The starting design is a nanobody (VHH) against a MoaD/ThiS family protein from Micrococcales.

Target sequence: MKRIDIVYGGQSYSVGGRELDDVLDEIMRGVTSGHHWMKVNDGEGMRRDAMLLITPGVQVAVIPIPGSADEPQDSSATSTT

Starting design: QVQLVESGGGLVQPGGSLRLSCVASGFTFDSIEYLYMGWFRQAPGKEREGLSLIATRRSDFTSYSDSVKGRFTISRDNAKNTVYLQMNSLKPEDTAVYYCVADIYAGYGIYSYWGQGTQVTVSS

Modelled complex:
């Protein structure tokens, strides 16, 4: 997997080059701490940073996107499928 | 069906210690790839607050709120399907109902299951 989509506040964001368990662990640290700013990308192709506030009770969907092609290893994402 | 049963609450003096236990049934820790077990609490008139979470299949994930870090320790025993909260250096402001929670990632979201709670009272 090379991309994980995050639905937050009715909008879709993404993170690349991260394993699912690492992303889930970060969300859970935010749930425990009471507030945490998680860095994501706010759109495919735009590559703009966005910061999502993670609090207890946050409504978020975490959707791993399988890779479908070979891609260079120099990105923070790994191509899989 | 999923059930979480807390035990170990009670009355304790300031500076004292308690150990809470939460036994899960209806699933096993080892059967769920992305499971976080943990503890929340709610004092009268306050919002529910997260205290600590532990991943059940990775030994290196734990998290603590700032309010309890250094005083409380979460642990697990997967063979007993149980998570523990060791509470040391207890203060009157720790008085609350303590809830066990199971947070399960399933496909696209996180599903939470809650115990009925156990009362902890810290007073002289």
């Amino acid at each position: 997997m090379k991309r994980i989509d995050i639905v937050y506040g009715g909008q879709s964001y993404s993170v690349g080059g991260r394993e699912l368990d690492d992303v889930l662990d970060e969300i859970m640290r935010g749930v425990t701490s009471g507030h945490h700013w998680m860095k994501v990308n706010d759109g495919e192709g735009m590559r703009r940073d966005a910061m999502l506030l993670i609090t207890p009770g946050v409504q978020v969907a975490v959707i791993p996107i399988p890779g479908s092609a070979d891609e260079p290893q120099d990105s923070s994402a790994t191509s899989t499928t | 069906q999923v059930q979480l049963v807390e035990s170990g609450g009670g009355l304790v003096q300031p500076g004292g210690s308690l150990r809470l236990s939460c036994v899960a049934s209806g699933f096993t820790f080892d059967s769920i790839e992305y499971l976080y077990m943990g503890w929340f609490r709610q004092a009268p008139g306050k919002e529910r607050e997260g205290l600590s979470l532990i991943a059940t299949r990775r030994s290196d994930f734990t998290s603590y709120s700032d309010s309890v870090k250094g005083r409380f320790t979460i642990s697990r025993d997967n063979a007993k399907n149980t998570v523990y909260l060791q509470m040391n250096s207890l203060k009157p402001e720790d008085t609350a109902v303590y809830y066990c929670v199971a947070d399960i990632y399933a496909g696209y979201g996180i599903y939470s299951y809650w115990g009925q709670g156990t009362q902890v009272t810290v007073s002289s």

The binder sits along the target's helical stretch from L20 to T32, touching it with all three CDR loops, while CDR3 also reaches the target strand at V62. Residues are numbered sequentially along each chain, without an antibody numbering scheme. All structures and binding outcomes here are computed predictions, not measurements. Each candidate is made from the current lead, initially the starting design, and compared with it.

## Y108F

Q: Binder Y108, in CDR3, forms a backbone-to-backbone hydrogen bond with target V62. Is Y108F a gain-of-affinity replacement?

A: No, predicted affinity is about the same. F108 keeps the bond and adds contact with target I63, alongside small contact changes elsewhere. The hydroxyl appears dispensable, and the current lead stays.

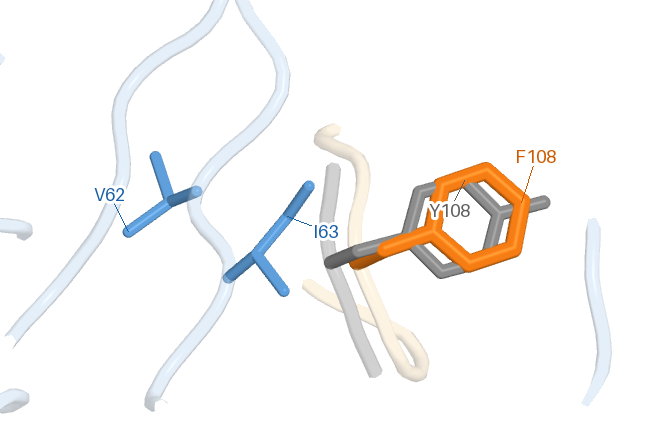
Y108F near target V62 and I63 (blue), with the old side chain (gray) overlaid on the pose of the new one (orange). Dashes in these pictures mark polar contacts in a single prediction; only those that persist from model to model count as bonds in the text.

## Y36L

Q: Binder Y36, in CDR1, rests against target L24, D25 and M28 and hydrogen-bonds to D25's side chain and backbone. Could Y36L weaken the interaction?

A: Yes, it is predicted to weaken it greatly. No reliable pose emerges. Leucine is shorter and has no hydroxyl, so it probably loses both packing and the bonds to D25.

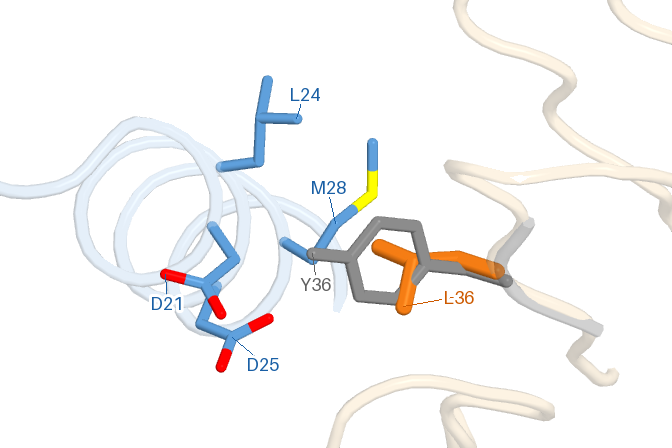
Y36L overlaid on the earlier pose, beside target L24, D25 and M28.

## I110V

Q: Binder I110, in CDR3, touches target M28. How would I110V change engagement with the target?

A: It sharply weakens predicted engagement, leaving the pose uncertain. Valine is only one carbon smaller, which suggests that the hydrophobic fit here needs isoleucine's reach.

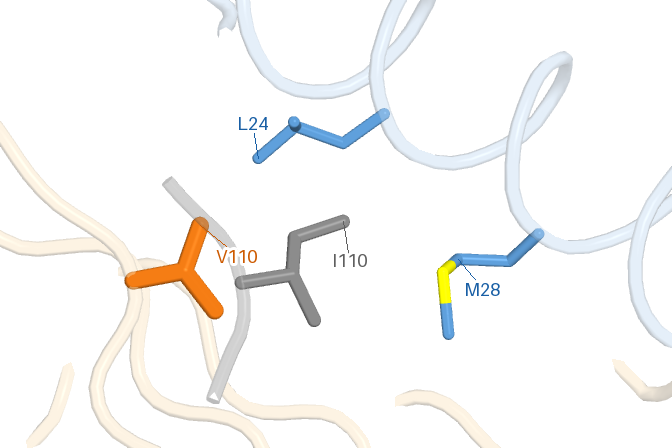
I110V beside target L24 and M28.

## Y108G

Q: Binder Y108 holds target V62 through its backbone. Is Y108G favourable or unfavourable for binding?

A: Strongly favourable in the prediction, and this candidate becomes the current lead. The backbone bond persists, while binder Y34 and R58 stop packing against target D21. Glycine may let the loop settle differently, but the contacts do not explain the gain.

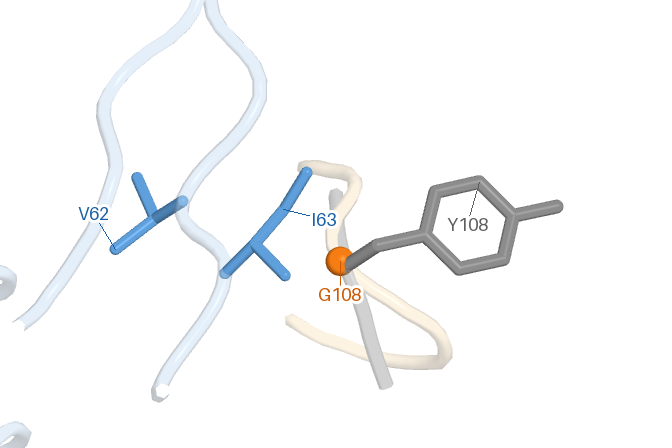
Y108G beside target V62 and I63.

## Y36N

Q: Binder Y36 still lies against target L24 and M28 and bonds to D25. Would Y36N hurt the binder's grip?

A: Yes, predicted binding falls steeply, and no dependable pose is found. Asparagine can form hydrogen bonds, but probably lacks the length and nonpolar surface to stand in for tyrosine.

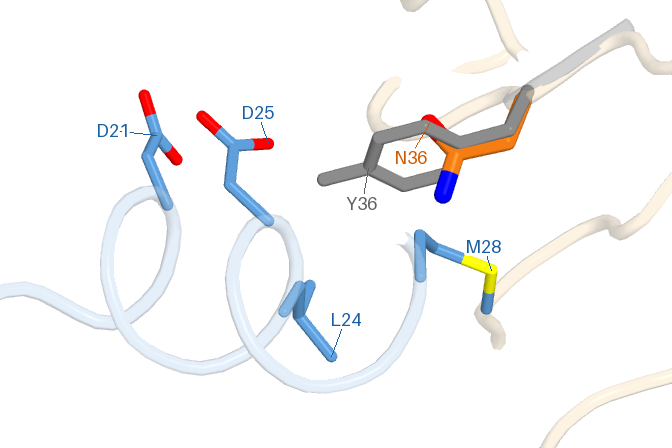
Y36N overlaid on the earlier pose, beside target L24, D25 and M28.

## Y105M

Q: Binder Y105, in CDR3, contacts target L20, L24 and V62 and hydrogen-bonds to V62's backbone. Is Y105M a gain-of-affinity replacement?

A: No, it greatly reduces predicted affinity, and the binder cannot be placed reliably. Methionine is hydrophobic, but bridging helix and strand may require a broad ring, a hydrogen-bond donor, or both.

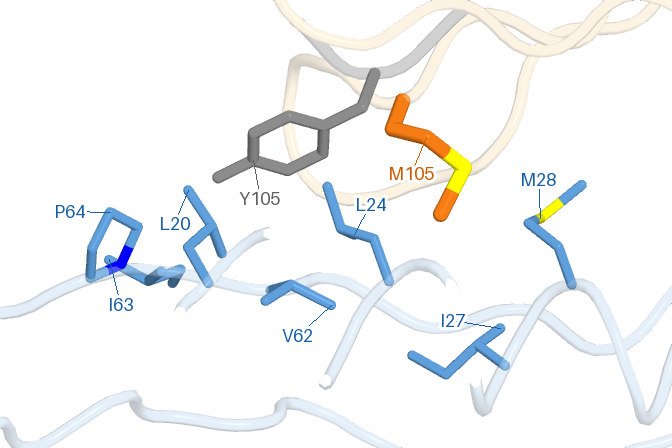
Y105M among target L20, L24, V62 and their neighbours.

## G107N

Q: Binder G107, in CDR3, has no consistent target contact. Could G107N weaken the interaction?

A: Unlikely; predicted binding stays similar. Asparagine makes no lasting contact either, so it presumably has room but nothing to hold. The current lead keeps glycine.

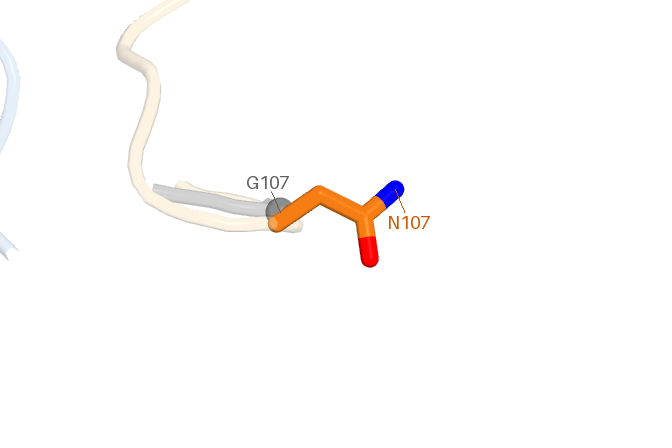
G107N, with no target residue close enough to show.

## S59T

Q: In the current lead, S59 of CDR2 hydrogen-bonds to target D25. How would S59T change engagement?

A: It strengthens predicted engagement and is carried forward. T59 keeps the bond and packs against target D21 and D25, while binder R58 regains its packing against D21. The added methyl group probably makes a snugger fit without sacrificing the hydroxyl.

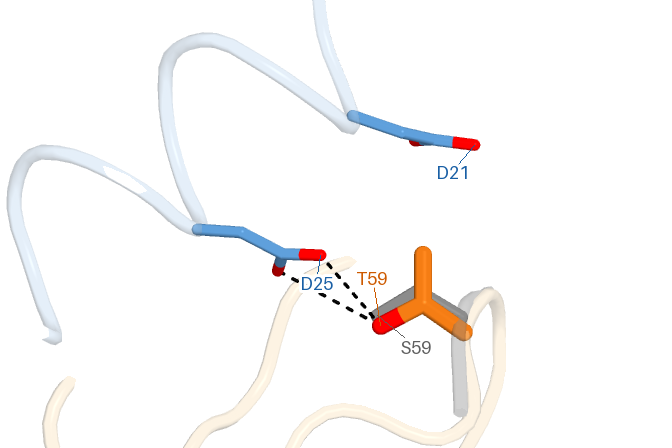
S59T beside target D21 and D25.

## F61Y

Q: Binder F61, in CDR2, lies against target D25, M28 and R29. Is F61Y favourable or unfavourable for binding?

A: Strongly unfavourable in the prediction, with no trustworthy pose. The added hydroxyl may crowd the helix or be buried without a partner.

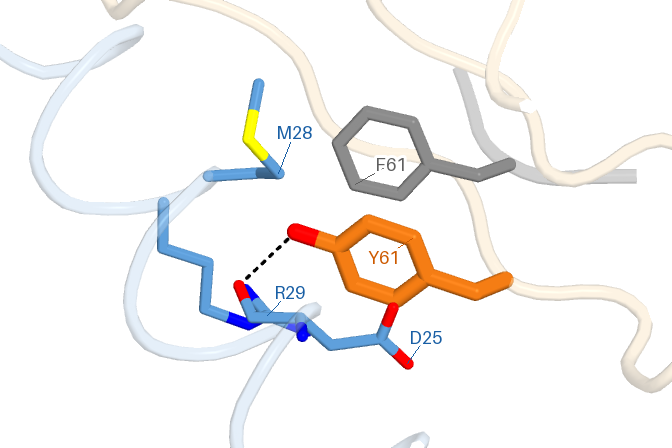
F61Y beside target D25, M28 and R29.

## L35I

Q: Binder L35, in CDR1, makes no stable target contact. Would L35I hurt the binder's grip?

A: No, binding is expected to hold steady. I35 also stays off the target, which may explain the tolerance, although binder Y34 gains packing and a hydrogen bond with target D21. The replacement is not kept.

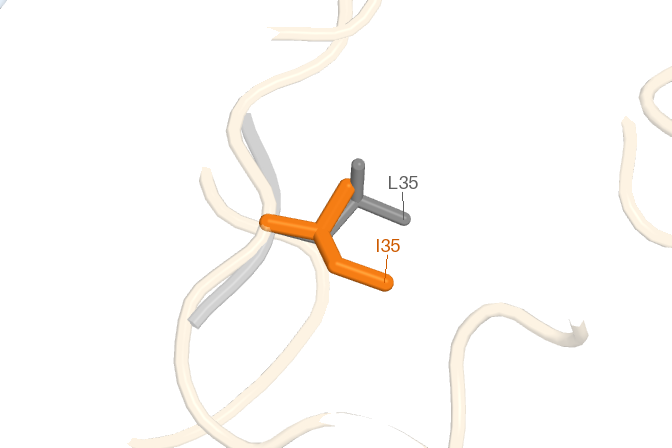
L35I, with no target residue close enough to show.

## Y34Q

Q: Binder Y34, in CDR1, covers target L20 and L24. Is Y34Q a gain-of-affinity replacement?

A: No, predicted affinity drops sharply and the pose becomes uncertain. Flexible, polar glutamine is probably a poor substitute for an aromatic ring against leucines.

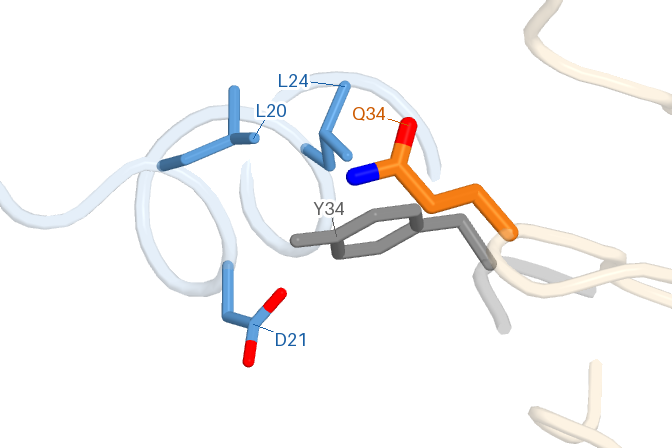
Y34Q beside target L20, D21 and L24.

## D103Y

Q: Binder D103, in CDR3, touches target M28. Could D103Y weaken the interaction?

A: Unlikely; it is predicted to strengthen it, and this candidate becomes the current lead. Y103 retains the M28 contact, reaches target V31 and hydrogen-bonds to the backbone of target P56, in a loop. A ring likely suits this nonpolar patch better than a short, charged side chain.

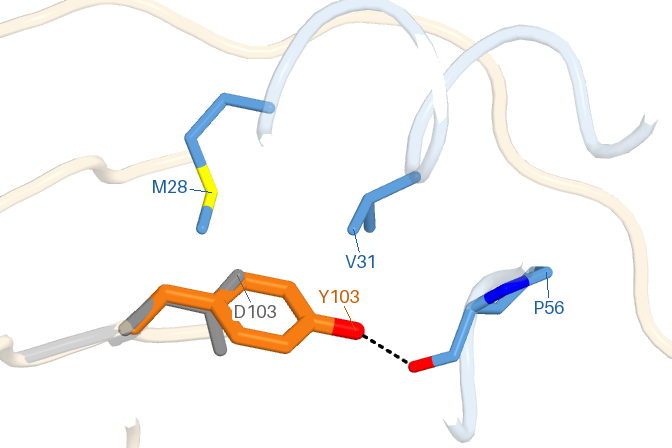
D103Y beside target M28, V31 and P56.

## Y36M

Q: Binder Y36 retains its packing against target L24, D25 and M28 and its bonds to D25. How would Y36M change engagement?

A: It greatly weakens predicted engagement, and no convincing pose results. A long hydrophobic chain apparently cannot replace the ring and its hydroxyl.

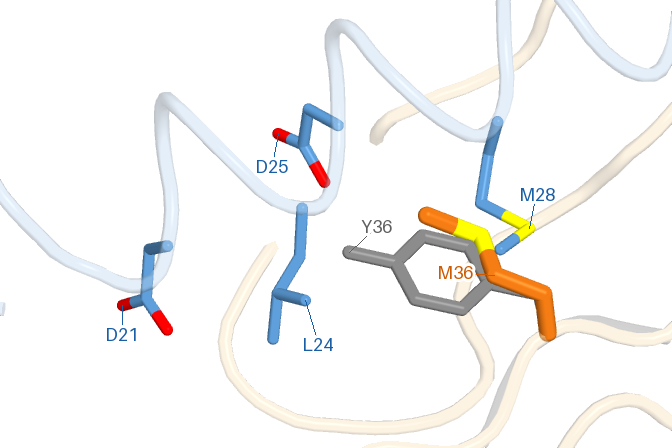
Y36M overlaid on the earlier pose, beside target L24, D25 and M28.

## G108F

Q: Binder G108 pairs with the backbone of target V62. Is G108F favourable or unfavourable for binding?

A: Neither; the prediction looks neutral, so glycine stays. F108 keeps the bond and adds packing against target V62, I63 and P64. Phenylalanine matches tyrosine in the starting design and glycine here, so the effect of this position may depend on the surrounding sequence rather than on size alone.

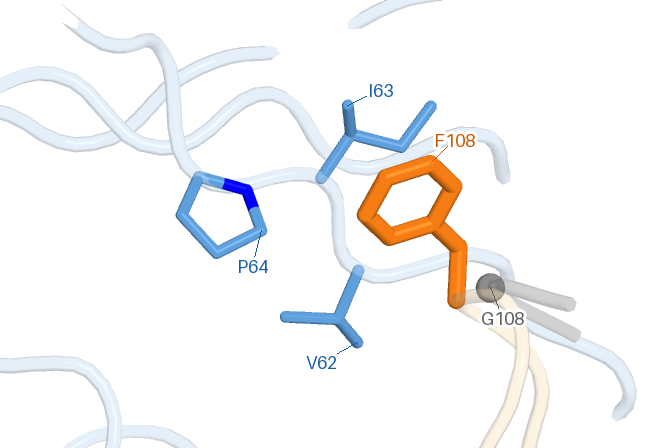
G108F beside target V62, I63 and P64.

## Y36T

Q: Binder Y36 spans target L24 and M28 while bonding to D25. Would Y36T hurt the binder's grip?

A: Yes, predicted binding is much weaker. T36 only grazes M28, the binder shifts, and its T59 loses contact with target D21 and D25. Threonine's hydroxyl probably sits too close to the backbone to do the job of tyrosine's.

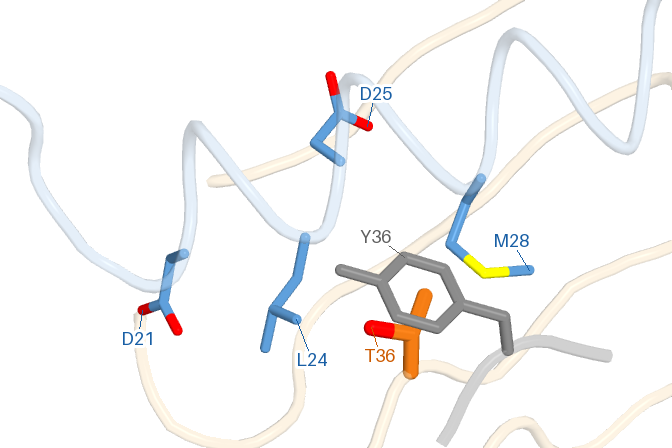
Y36T beside target D21, L24, D25 and M28.

## Y105W

Q: Binder Y105 links target L20 and L24 to V62, whose backbone it hydrogen-bonds to. Is Y105W a gain-of-affinity replacement?

A: No, predicted affinity is essentially unchanged, and tyrosine stays. W105 preserves these contacts and adds target P64. Unlike methionine, tryptophan offers both an aromatic surface and a hydrogen-bond donor, which likely explains why it is tolerated.

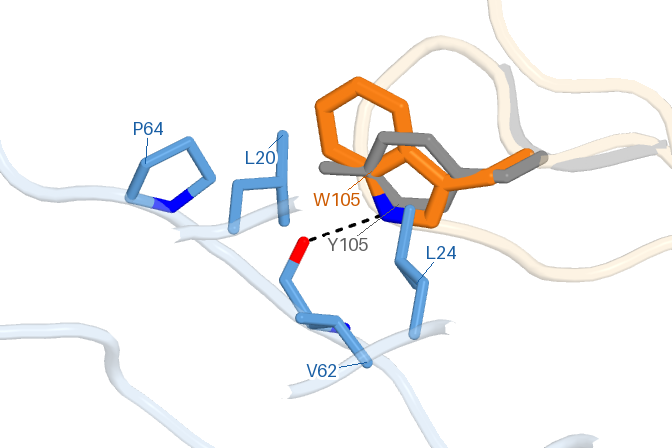
Y105W beside target L20, L24, V62 and P64.

## L53I

Q: Binder L53, in CDR2, sits against target M28 and V31. Could L53I weaken the interaction?

A: Unlikely; binding is expected to stay similar. I53 touches the same residues, suggesting that either hydrophobic shape fits. The current lead keeps leucine.

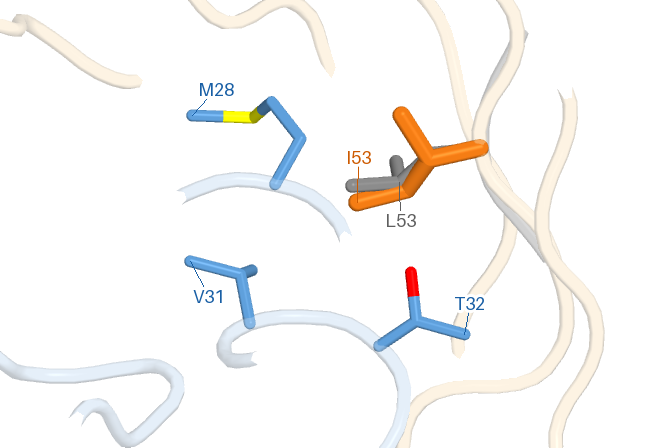
L53I beside target M28, V31 and T32.

## What the predictions favour

The best design in the series carries S59T/D103Y/Y108G. It has a confidently modelled interface and is predicted to bind far better than the starting design.

Final design: QVQLVESGGGLVQPGGSLRLSCVASGFTFDSIEYLYMGWFRQAPGKEREGLSLIATRRTDFTSYSDSVKGRFTISRDNAKNTVYLQMNSLKPEDTAVYYCVAYIYAGGGIYSYWGQGTQVTVSS

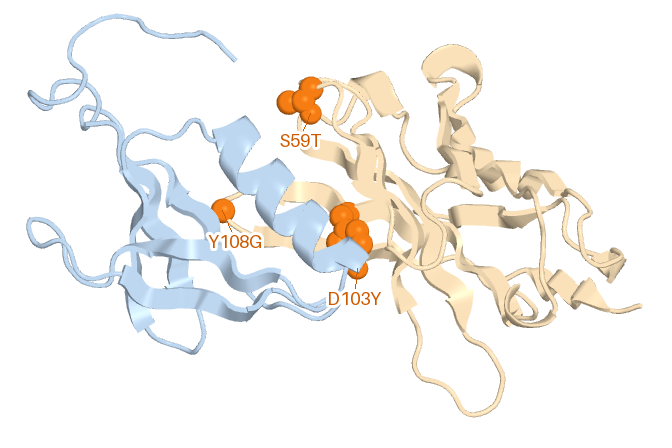
The final complex, with the target pale blue, the binder pale orange and the S59T/D103Y/Y108G replacements marked by orange spheres.

The predictions favour a binder that covers the target helix's hydrophobic face, formed by L20, L24, M28 and V31, while bonding to nearby acidic side chains and backbone groups. On the binder, that means tyrosine at 34, 36 and 103, phenylalanine at 61, isoleucine at 110, and leucine or isoleucine at 53. Position 105 suits an aromatic hydrogen-bond donor, either tyrosine or tryptophan, between the target's helix and strand.

At the target's acidic edge, threonine is preferred to serine at binder position 59, beside the salt bridge from binder R58 to target D21. Binder position 108 bonds to the strand through its backbone. Glycine is favoured over tyrosine there, though phenylalanine does about as well as glycine in the final sequence.

The predictions argue against trading the binder's rings at 34, 36 or 105 for non-aromatic side chains, shortening I110 or adding a hydroxyl to F61. The replacements tried at binder positions 35 and 107, which lack steady target contact, make little difference.